# Side-chain replacements in a nanobody against acylphosphatase

Target, acylphosphatase from Eubacteriales: MRFHIIFSGRVQRVGFRLEIEQLALRLKLTGWIKNLEDGNVEMEIQGMKNKIDFLLEFMNSLRRIKINHMQKDIRSVLNQEQEFKII

Starting nanobody, numbered sequentially along the chain: QVQLQESGGGLVQAGGSLRLSCAASGNIYSNSIMGWYRQAPGKERELVAGIESDGTAFYADSVKGRFTISRDNAKNTVYLQMNSLKPEDTAVYYCAVIQDDPRNGYYSYTYWGQGTQVTVSS

A model of the two together, with the target as the first chain:
Amino acid sequence: MRFHIIFSGRVQRVGFRLEIEQLALRLKLTGWIKNLEDGNVEMEIQGMKNKIDFLLEFMNSLRRIKINHMQKDIRSVLNQEQEFKII
Amino acid sequence: QVQLQESGGGLVQAGGSLRLSCAASGNIYSNSIMGWYRQAPGKERELVAGIESDGTAFYADSVKGRFTISRDNAKNTVYLQMNSLKPEDTAVYYCAVIQDDPRNGYYSYTYWGQGTQVTVSS
């Protein structure tokens, strides 16, 4: 599975991208994450669906971070992607 | 199908300890995450801790350093050791298993236990 996600809320300047990168690497998920100029965060993430679901649930457990909204859409899998990057 | 049964809840004074157990029946796959969630009255259910079959553990900020999750794959059982308990830890604690269907990796399923009450008195 691969998803494109836009996160809204208190998601910049609170270590959000770093927490997601660390967790994605531990869960063997691939993709990328970046800050947007409007204060949102954009991510594409790929791997086993249960691991992606757990990652999203775990991010909601962190007190510094407040996700008010997620716009999530399915994307085609990239078969050669082997890393998760902050870009 | 997976069925889950929690045990070990109860009443404890602040600063005390409890150990929760959850036995799973059915097929638990190596891709699974076993975990604990909790729900206090009037609040949404929140993740407490999760653990993969290889022993990699994840903790909510509110319980880091106080709670320890562990897993016995031979018994399909997950444990939560809760130390330094606080009144705000009072909740019904639910065991969960999150795994992908090996016959259809497009779907993942969350199985829930019935819950066990933990009450921490001040």

All structures and binding changes described here are computed predictions, not experimental observations.

## S108R

The S108R mutant is predicted to bind far worse than the starting design, our first baseline. In CDR3, S108 rests against target K49 and N50 and hydrogen-bonds to target D53. The mutant cannot be placed reliably on the target. Arginine could in principle pair with D53, but it is probably too long for this site.

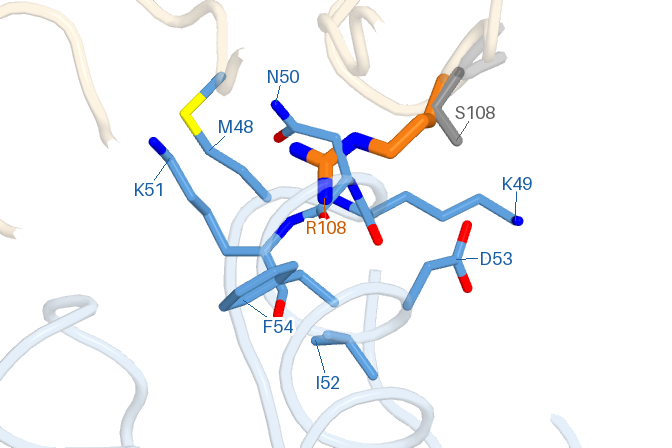
S108R overlaid on the baseline pose near target K49, N50 and D53, with the old side chain gray, the new one orange and target residues blue. Dashes in these pictures mark polar contacts in a single prediction; the discussion ignores those that don't recur across predictions.

## D100L, Y106W and S108R

Combining D100L, Y106W and S108R in CDR3 also gives a large predicted loss. In the baseline, D100 meets target M48 and N50, hydrogen-bonding to the N50 backbone, and Y106 lies against target M1. No dependable pose emerges. Because S108R is damaging alone, this mutant says little about its companions.

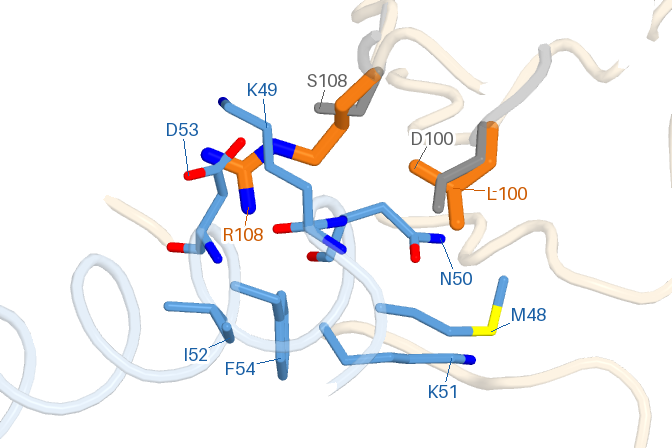
D100L and S108R overlaid on the baseline pose beside target M48 to F54.

## I33V, F58W and I98D

Together, I33V, F58W and I98D are predicted to destabilize the complex severely. In the baseline, I33 (CDR1) contacts target K51 and F54, F58 (CDR2) sits among target L23, R26, L27, F54 and F58, and I98 (CDR3) contacts target N50. The mutant's placement is uncertain, and the loss cannot be assigned to one replacement.

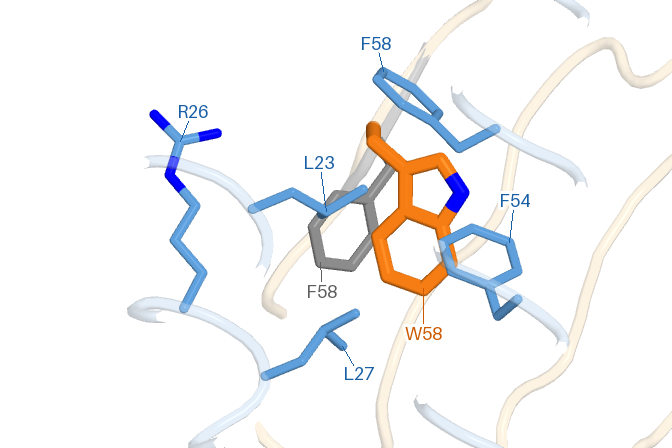
F58W overlaid on the baseline pose among target L23, R26, L27, F54 and F58.

## E52L and R103S

With E52L and R103S, the modelled interaction gets much stronger. In CDR2, E52 forms a salt bridge with target K51, whereas leucine packs against both K51 and target L27. Framework D61 also gains a main-chain hydrogen bond with target S61. CDR3 position 103 makes no lasting contact in either form.

Nonpolar packing may be worth more here than the ion pair, although neither replacement is tested alone. Both enter the baseline.

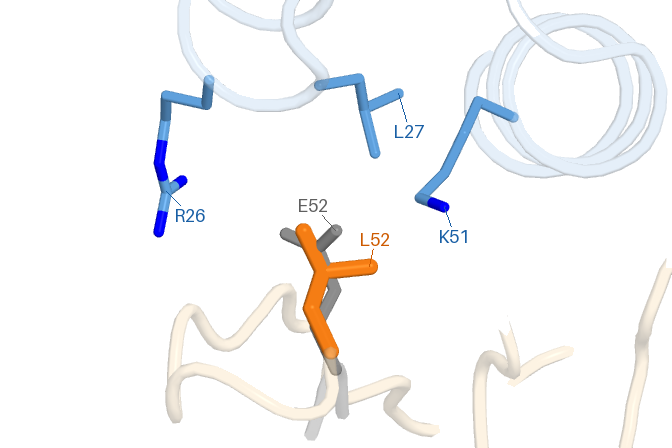
E52L beside target R26, L27 and K51.

## Y59E, G105E and Y106N

The Y59E, G105E and Y106N mutant is predicted to bind about as well as the baseline, which is kept. Position 59 (CDR2) only grazes target F58, and position 105 (CDR3) only grazes target M1 and K49, before and after. Asparagine at 106 still contacts M1, suggesting that an aromatic ring is dispensable there.

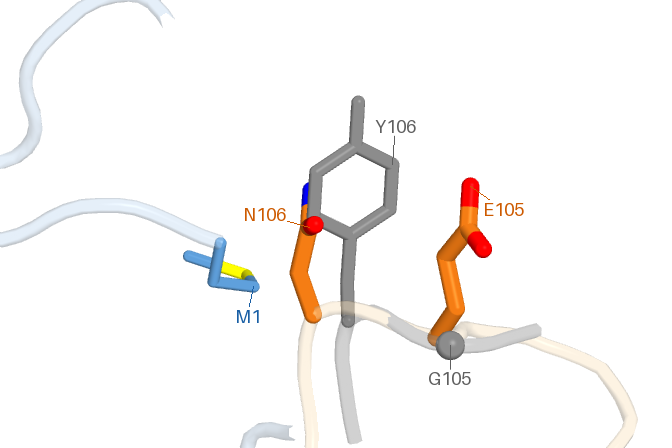
Y106N and G105E near target M1.

## D100S

D100S yields a predicted gain. Aspartate packs against target K49 and N50 and hydrogen-bonds to their backbone. Serine concentrates on N50, bonding to both its backbone and its side chain, while binder G105 gains a main-chain hydrogen bond with K49. A small, neutral hydroxyl, able to donate or accept, seems to fit this site better. S100 joins the baseline.

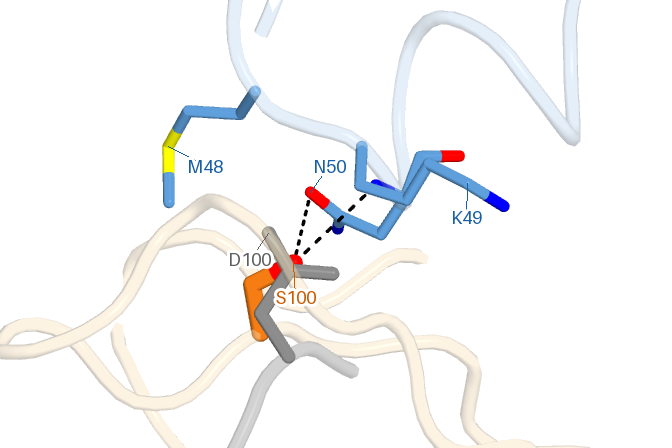
D100S beside target M48, K49 and N50.

## N31W, I33F and Y59D

The mutant carrying N31W, I33F and Y59D underperforms badly in silico. Baseline N31 (CDR1) contacts target M48 and makes a backbone hydrogen bond to target N50, I33 lies against target K51 and F54, and Y59 is peripheral. No trustworthy pose is found. The added rings may crowd CDR1 against the target.

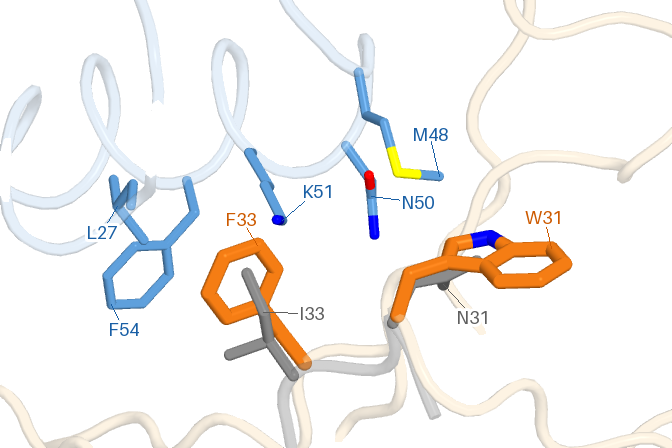
I33F and N31W near target M48, N50, K51 and F54.

## S108K

S108K is predicted to bind much worse. Serine fits against target K49 and N50, whereas lysine leaves them and lies against target D53 without forming a salt bridge. As with arginine, a nearby opposite charge apparently cannot compensate for a long side chain.

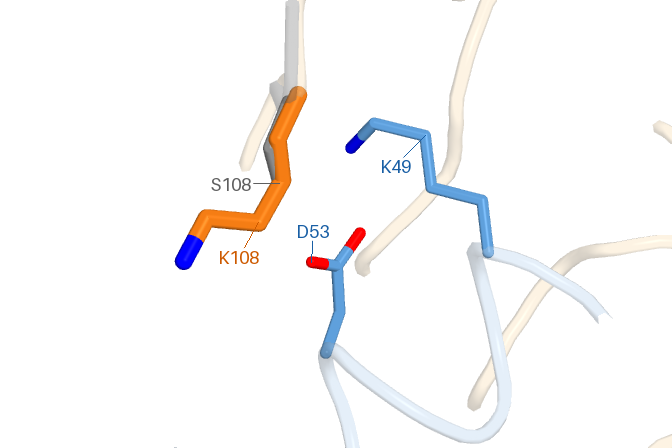
S108K near target K49 and D53, with the baseline binder overlaid on the new pose.

## N31D, T56D and F58L

N31D, T56D and F58L together are predicted to stabilize the complex. D31 trades the asparagine's contacts with target M48 and N50 for a salt bridge with target K51. In CDR2, D56 turns simple packing against target R26 into a salt bridge. L58 keeps the phenylalanine's contacts with target L23, R26, F54 and F58 but loses target L27.

Charge pairing is a plausible explanation, though the individual contributions are unresolved. All three replacements are carried forward.

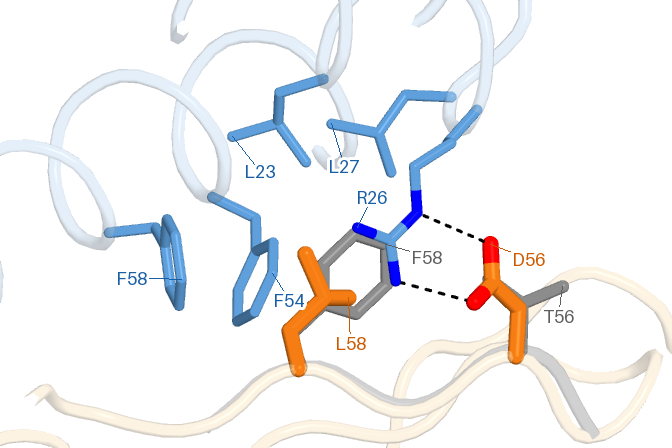
F58L and T56D beside target L23, R26, L27, F54 and F58.

## D56T, P102Y and Y107S

A large predicted loss follows D56T, P102Y and Y107S. Threonine still contacts and hydrogen-bonds to target R26, but the salt bridge disappears, as do the contacts of binder A57 and L58 with that arginine. In CDR3, Y102 presses on target M48, which proline only brushes, and S107 loses a faint contact with target K49. A looser hold on R26 may contribute.

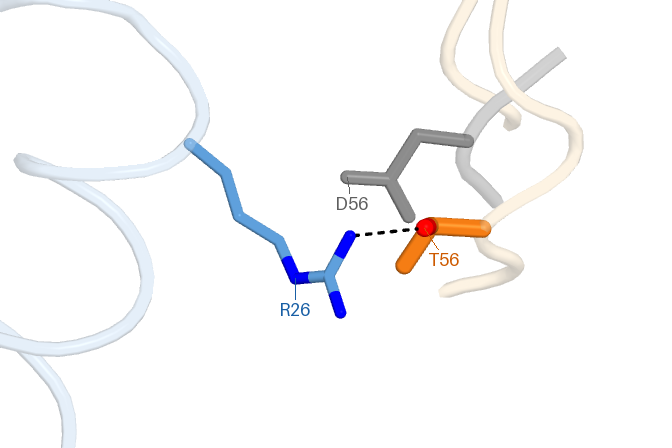
D56T beside target R26.

## I33S, P102L and Y106W

With I33S, P102L and Y106W, the modelled interaction gets much weaker. The binder shifts, and W106 lies against target F3, K72, D73 and I74 instead of M1. S33 keeps target F54 but loses K51, and L102 has no persistent contact.

Binder D31 loses its salt bridge, L47 leaves target F54, and L52 leaves target L27. New contacts, including a salt bridge from framework E46 to target R63, evidently do not compensate.

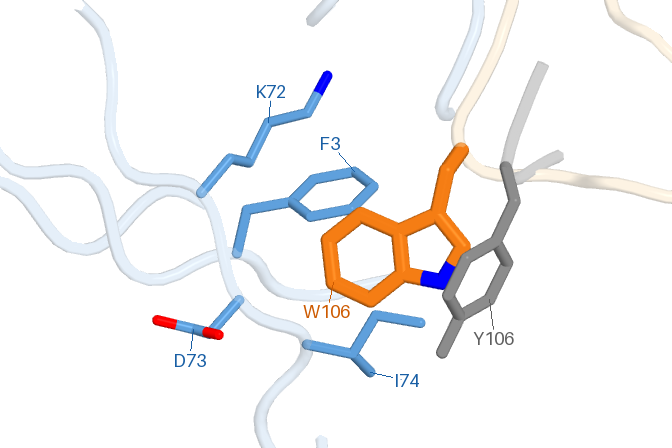
Y106W near target F3, K72, D73 and I74, with the baseline binder overlaid on the new pose.

## I33T, I98L and Y107Q

The I33T, I98L and Y107Q mutant is likewise predicted to bind far worse. T33 retains only target F54, L98 abandons target N50 for D53, and Q107 makes no lasting contact. The pose shifts again, with the same losses at binder D31, L47 and L52. Both shifted mutants put a small polar residue at 33, hinting that isoleucine helps seat the binder.

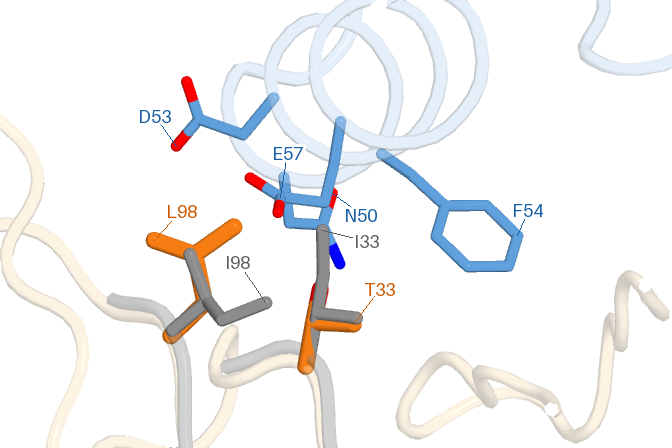
I33T and I98L near target N50, D53, F54 and E57, with the baseline binder overlaid on the new pose.

## A57E

A57E is predicted to destabilize the complex. In CDR2, A57 makes a backbone hydrogen bond to target R26. Glutamate loses this bond and does not pair with the arginine. Binder L58 also leaves R26, and the hydrogen bonds around target N50 rearrange. An acid near a basic residue seems to help only if the geometry allows pairing.

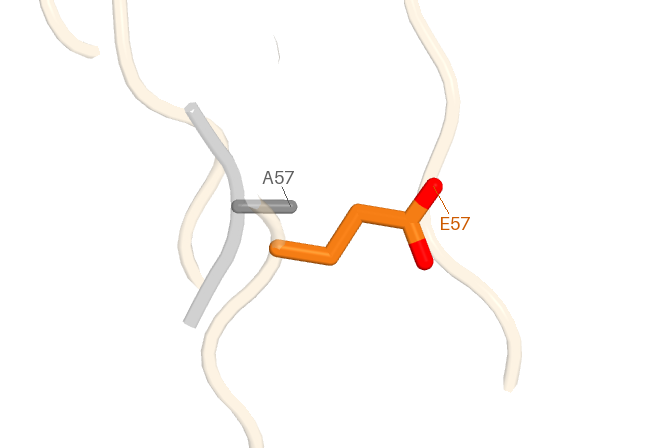
A57E, with no target residue close enough to be drawn.

## Y29F and N104S

Y29F with N104S underperforms in silico. Neither position 29 (CDR1) nor 104 (CDR3) holds a contact with the target, before or after, and binder I98 even gains packing against target F54. The contacts do not explain this loss.

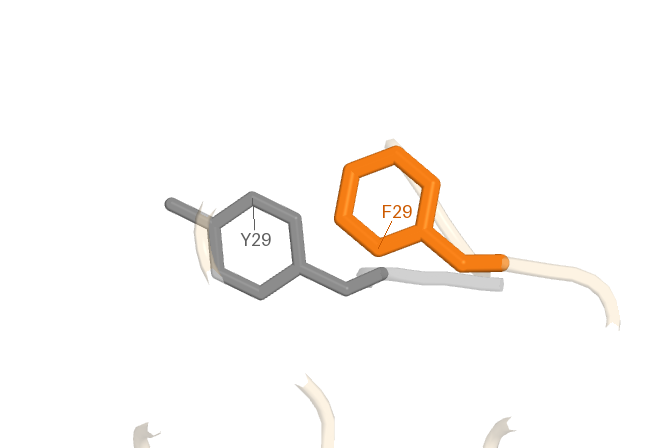
Y29F, with no target residue close enough to be drawn.

## P102Y

On its own, P102Y gives a predicted loss. Tyrosine packs against target M48 more fully than proline does, but binder D31 swaps its salt bridge with target K51 for a backbone hydrogen bond to N50, and G105 loses its bond to target K49. Proline's rigid ring may hold CDR3 in a shape that supports these contacts.

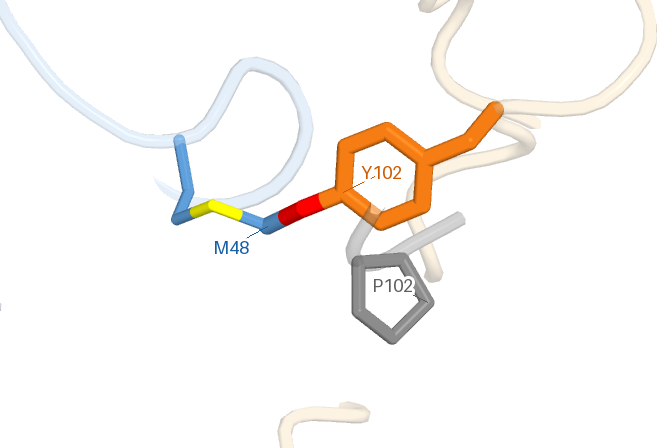
P102Y beside target M48, with the baseline binder overlaid on the new pose.

## P102Y and G105P

Pairing P102Y with G105P also weakens the modelled interaction. Y102 again meets target M48, and the D31 salt bridge again disappears. P105, which lacks a backbone amide hydrogen, only skims target M1 and K49, without glycine's hydrogen bond. P102Y alone already removes that bond, so the proline's own cost is unclear.

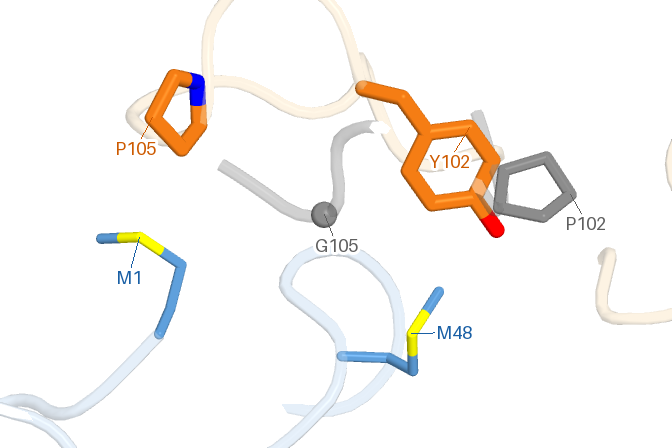
G105P and P102Y near target M1 and M48, with the baseline binder overlaid on the new pose.

## S100D and S108E

S100D and S108E are predicted to destabilize the complex greatly. D100 contacts target M48 in place of serine's hydrogen bonds to N50, and E108 keeps target K49 but loses N50. The backbone bonds from binder I98 and G105 also vanish. This fits the earlier preference for serine at both positions, and suggests that length matters at 108 whatever the charge.

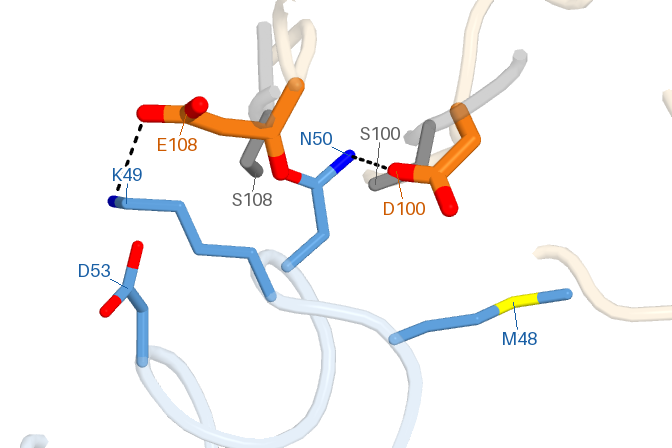
S108E and S100D beside target M48, K49, N50 and D53.

## Q99S

The CDR3 replacement Q99S is predicted to bind worse. Glutamine and serine both make only glancing contact with target N50, and binder S108 gains a hydrogen bond to target D53. The interface offers no clear reason for the loss.

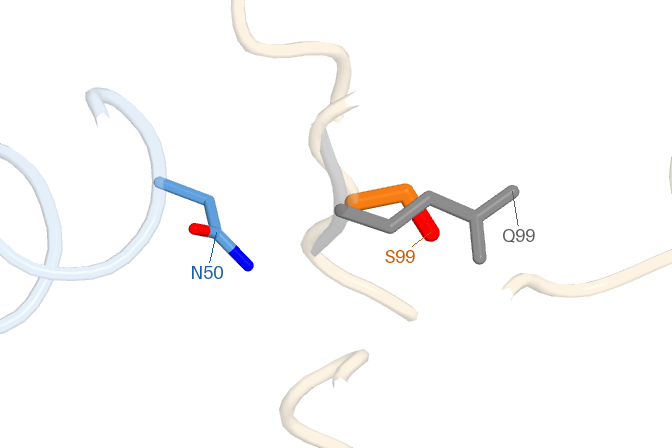
Q99S near target N50.

## G105R and Y107P

G105R with Y107P underperforms the baseline in silico. R105 loses glycine's main-chain hydrogen bond with target K49, and position 107 remains at the edge of that lysine. Exchanging a flexible glycine and adding a proline may reshape CDR3, or the arginine may be repelled by K49. The baseline stands.

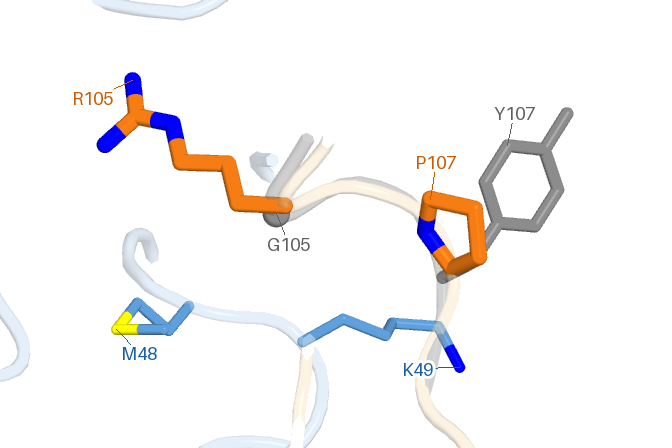
G105R and Y107P near target M48 and K49.

## The resulting design

The best design carries N31D, E52L, T56D, F58L, D100S and R103S. It is predicted to bind far better than the start, with a confidently modelled interface.

Final sequence: QVQLQESGGGLVQAGGSLRLSCAASGNIYSDSIMGWYRQAPGKERELVAGILSDGDALYADSVKGRFTISRDNAKNTVYLQMNSLKPEDTAVYYCAVIQSDPSNGYYSYTYWGQGTQVTVSS

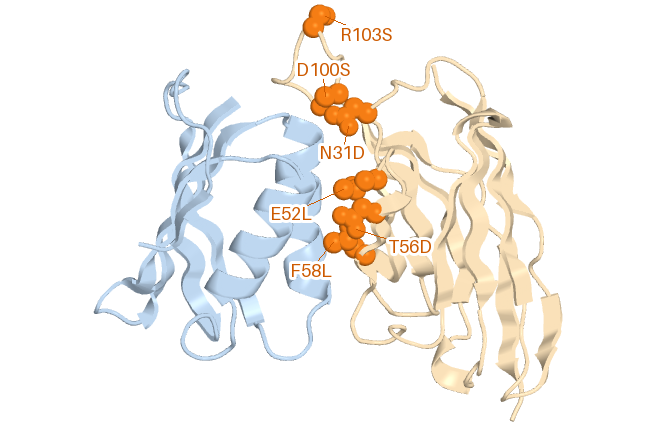
The final complex, with the target pale blue, the binder pale orange and side chains that differ from the start as orange spheres.

## What this target wants from a binder

The predictions favor medium-sized nonpolar side chains against the helical surface formed by target L23, L27, F54 and F58, supplied by binder I33, L47, L52 and L58. Beside this patch they favor aspartates at binder 31 and 56, paired with target K51 and R26, although these residues and the leucines at 52 and 58 were introduced only in combinations. Framework Y37 and D61, never varied, extend the interface to target E57 and S61 to R63.

Around target K49 and N50, the predictions favor a close fit and hydrogen bonding: serines at binder 100 and 108, backbone bonds from I98 and G105, and P102 and Q99 left in place. They disfavor long charged side chains at 108, glutamate at 57 and tyrosine at 102. Every mutant altering I33 also fares poorly, though always alongside other replacements, so isoleucine remains the safer choice there.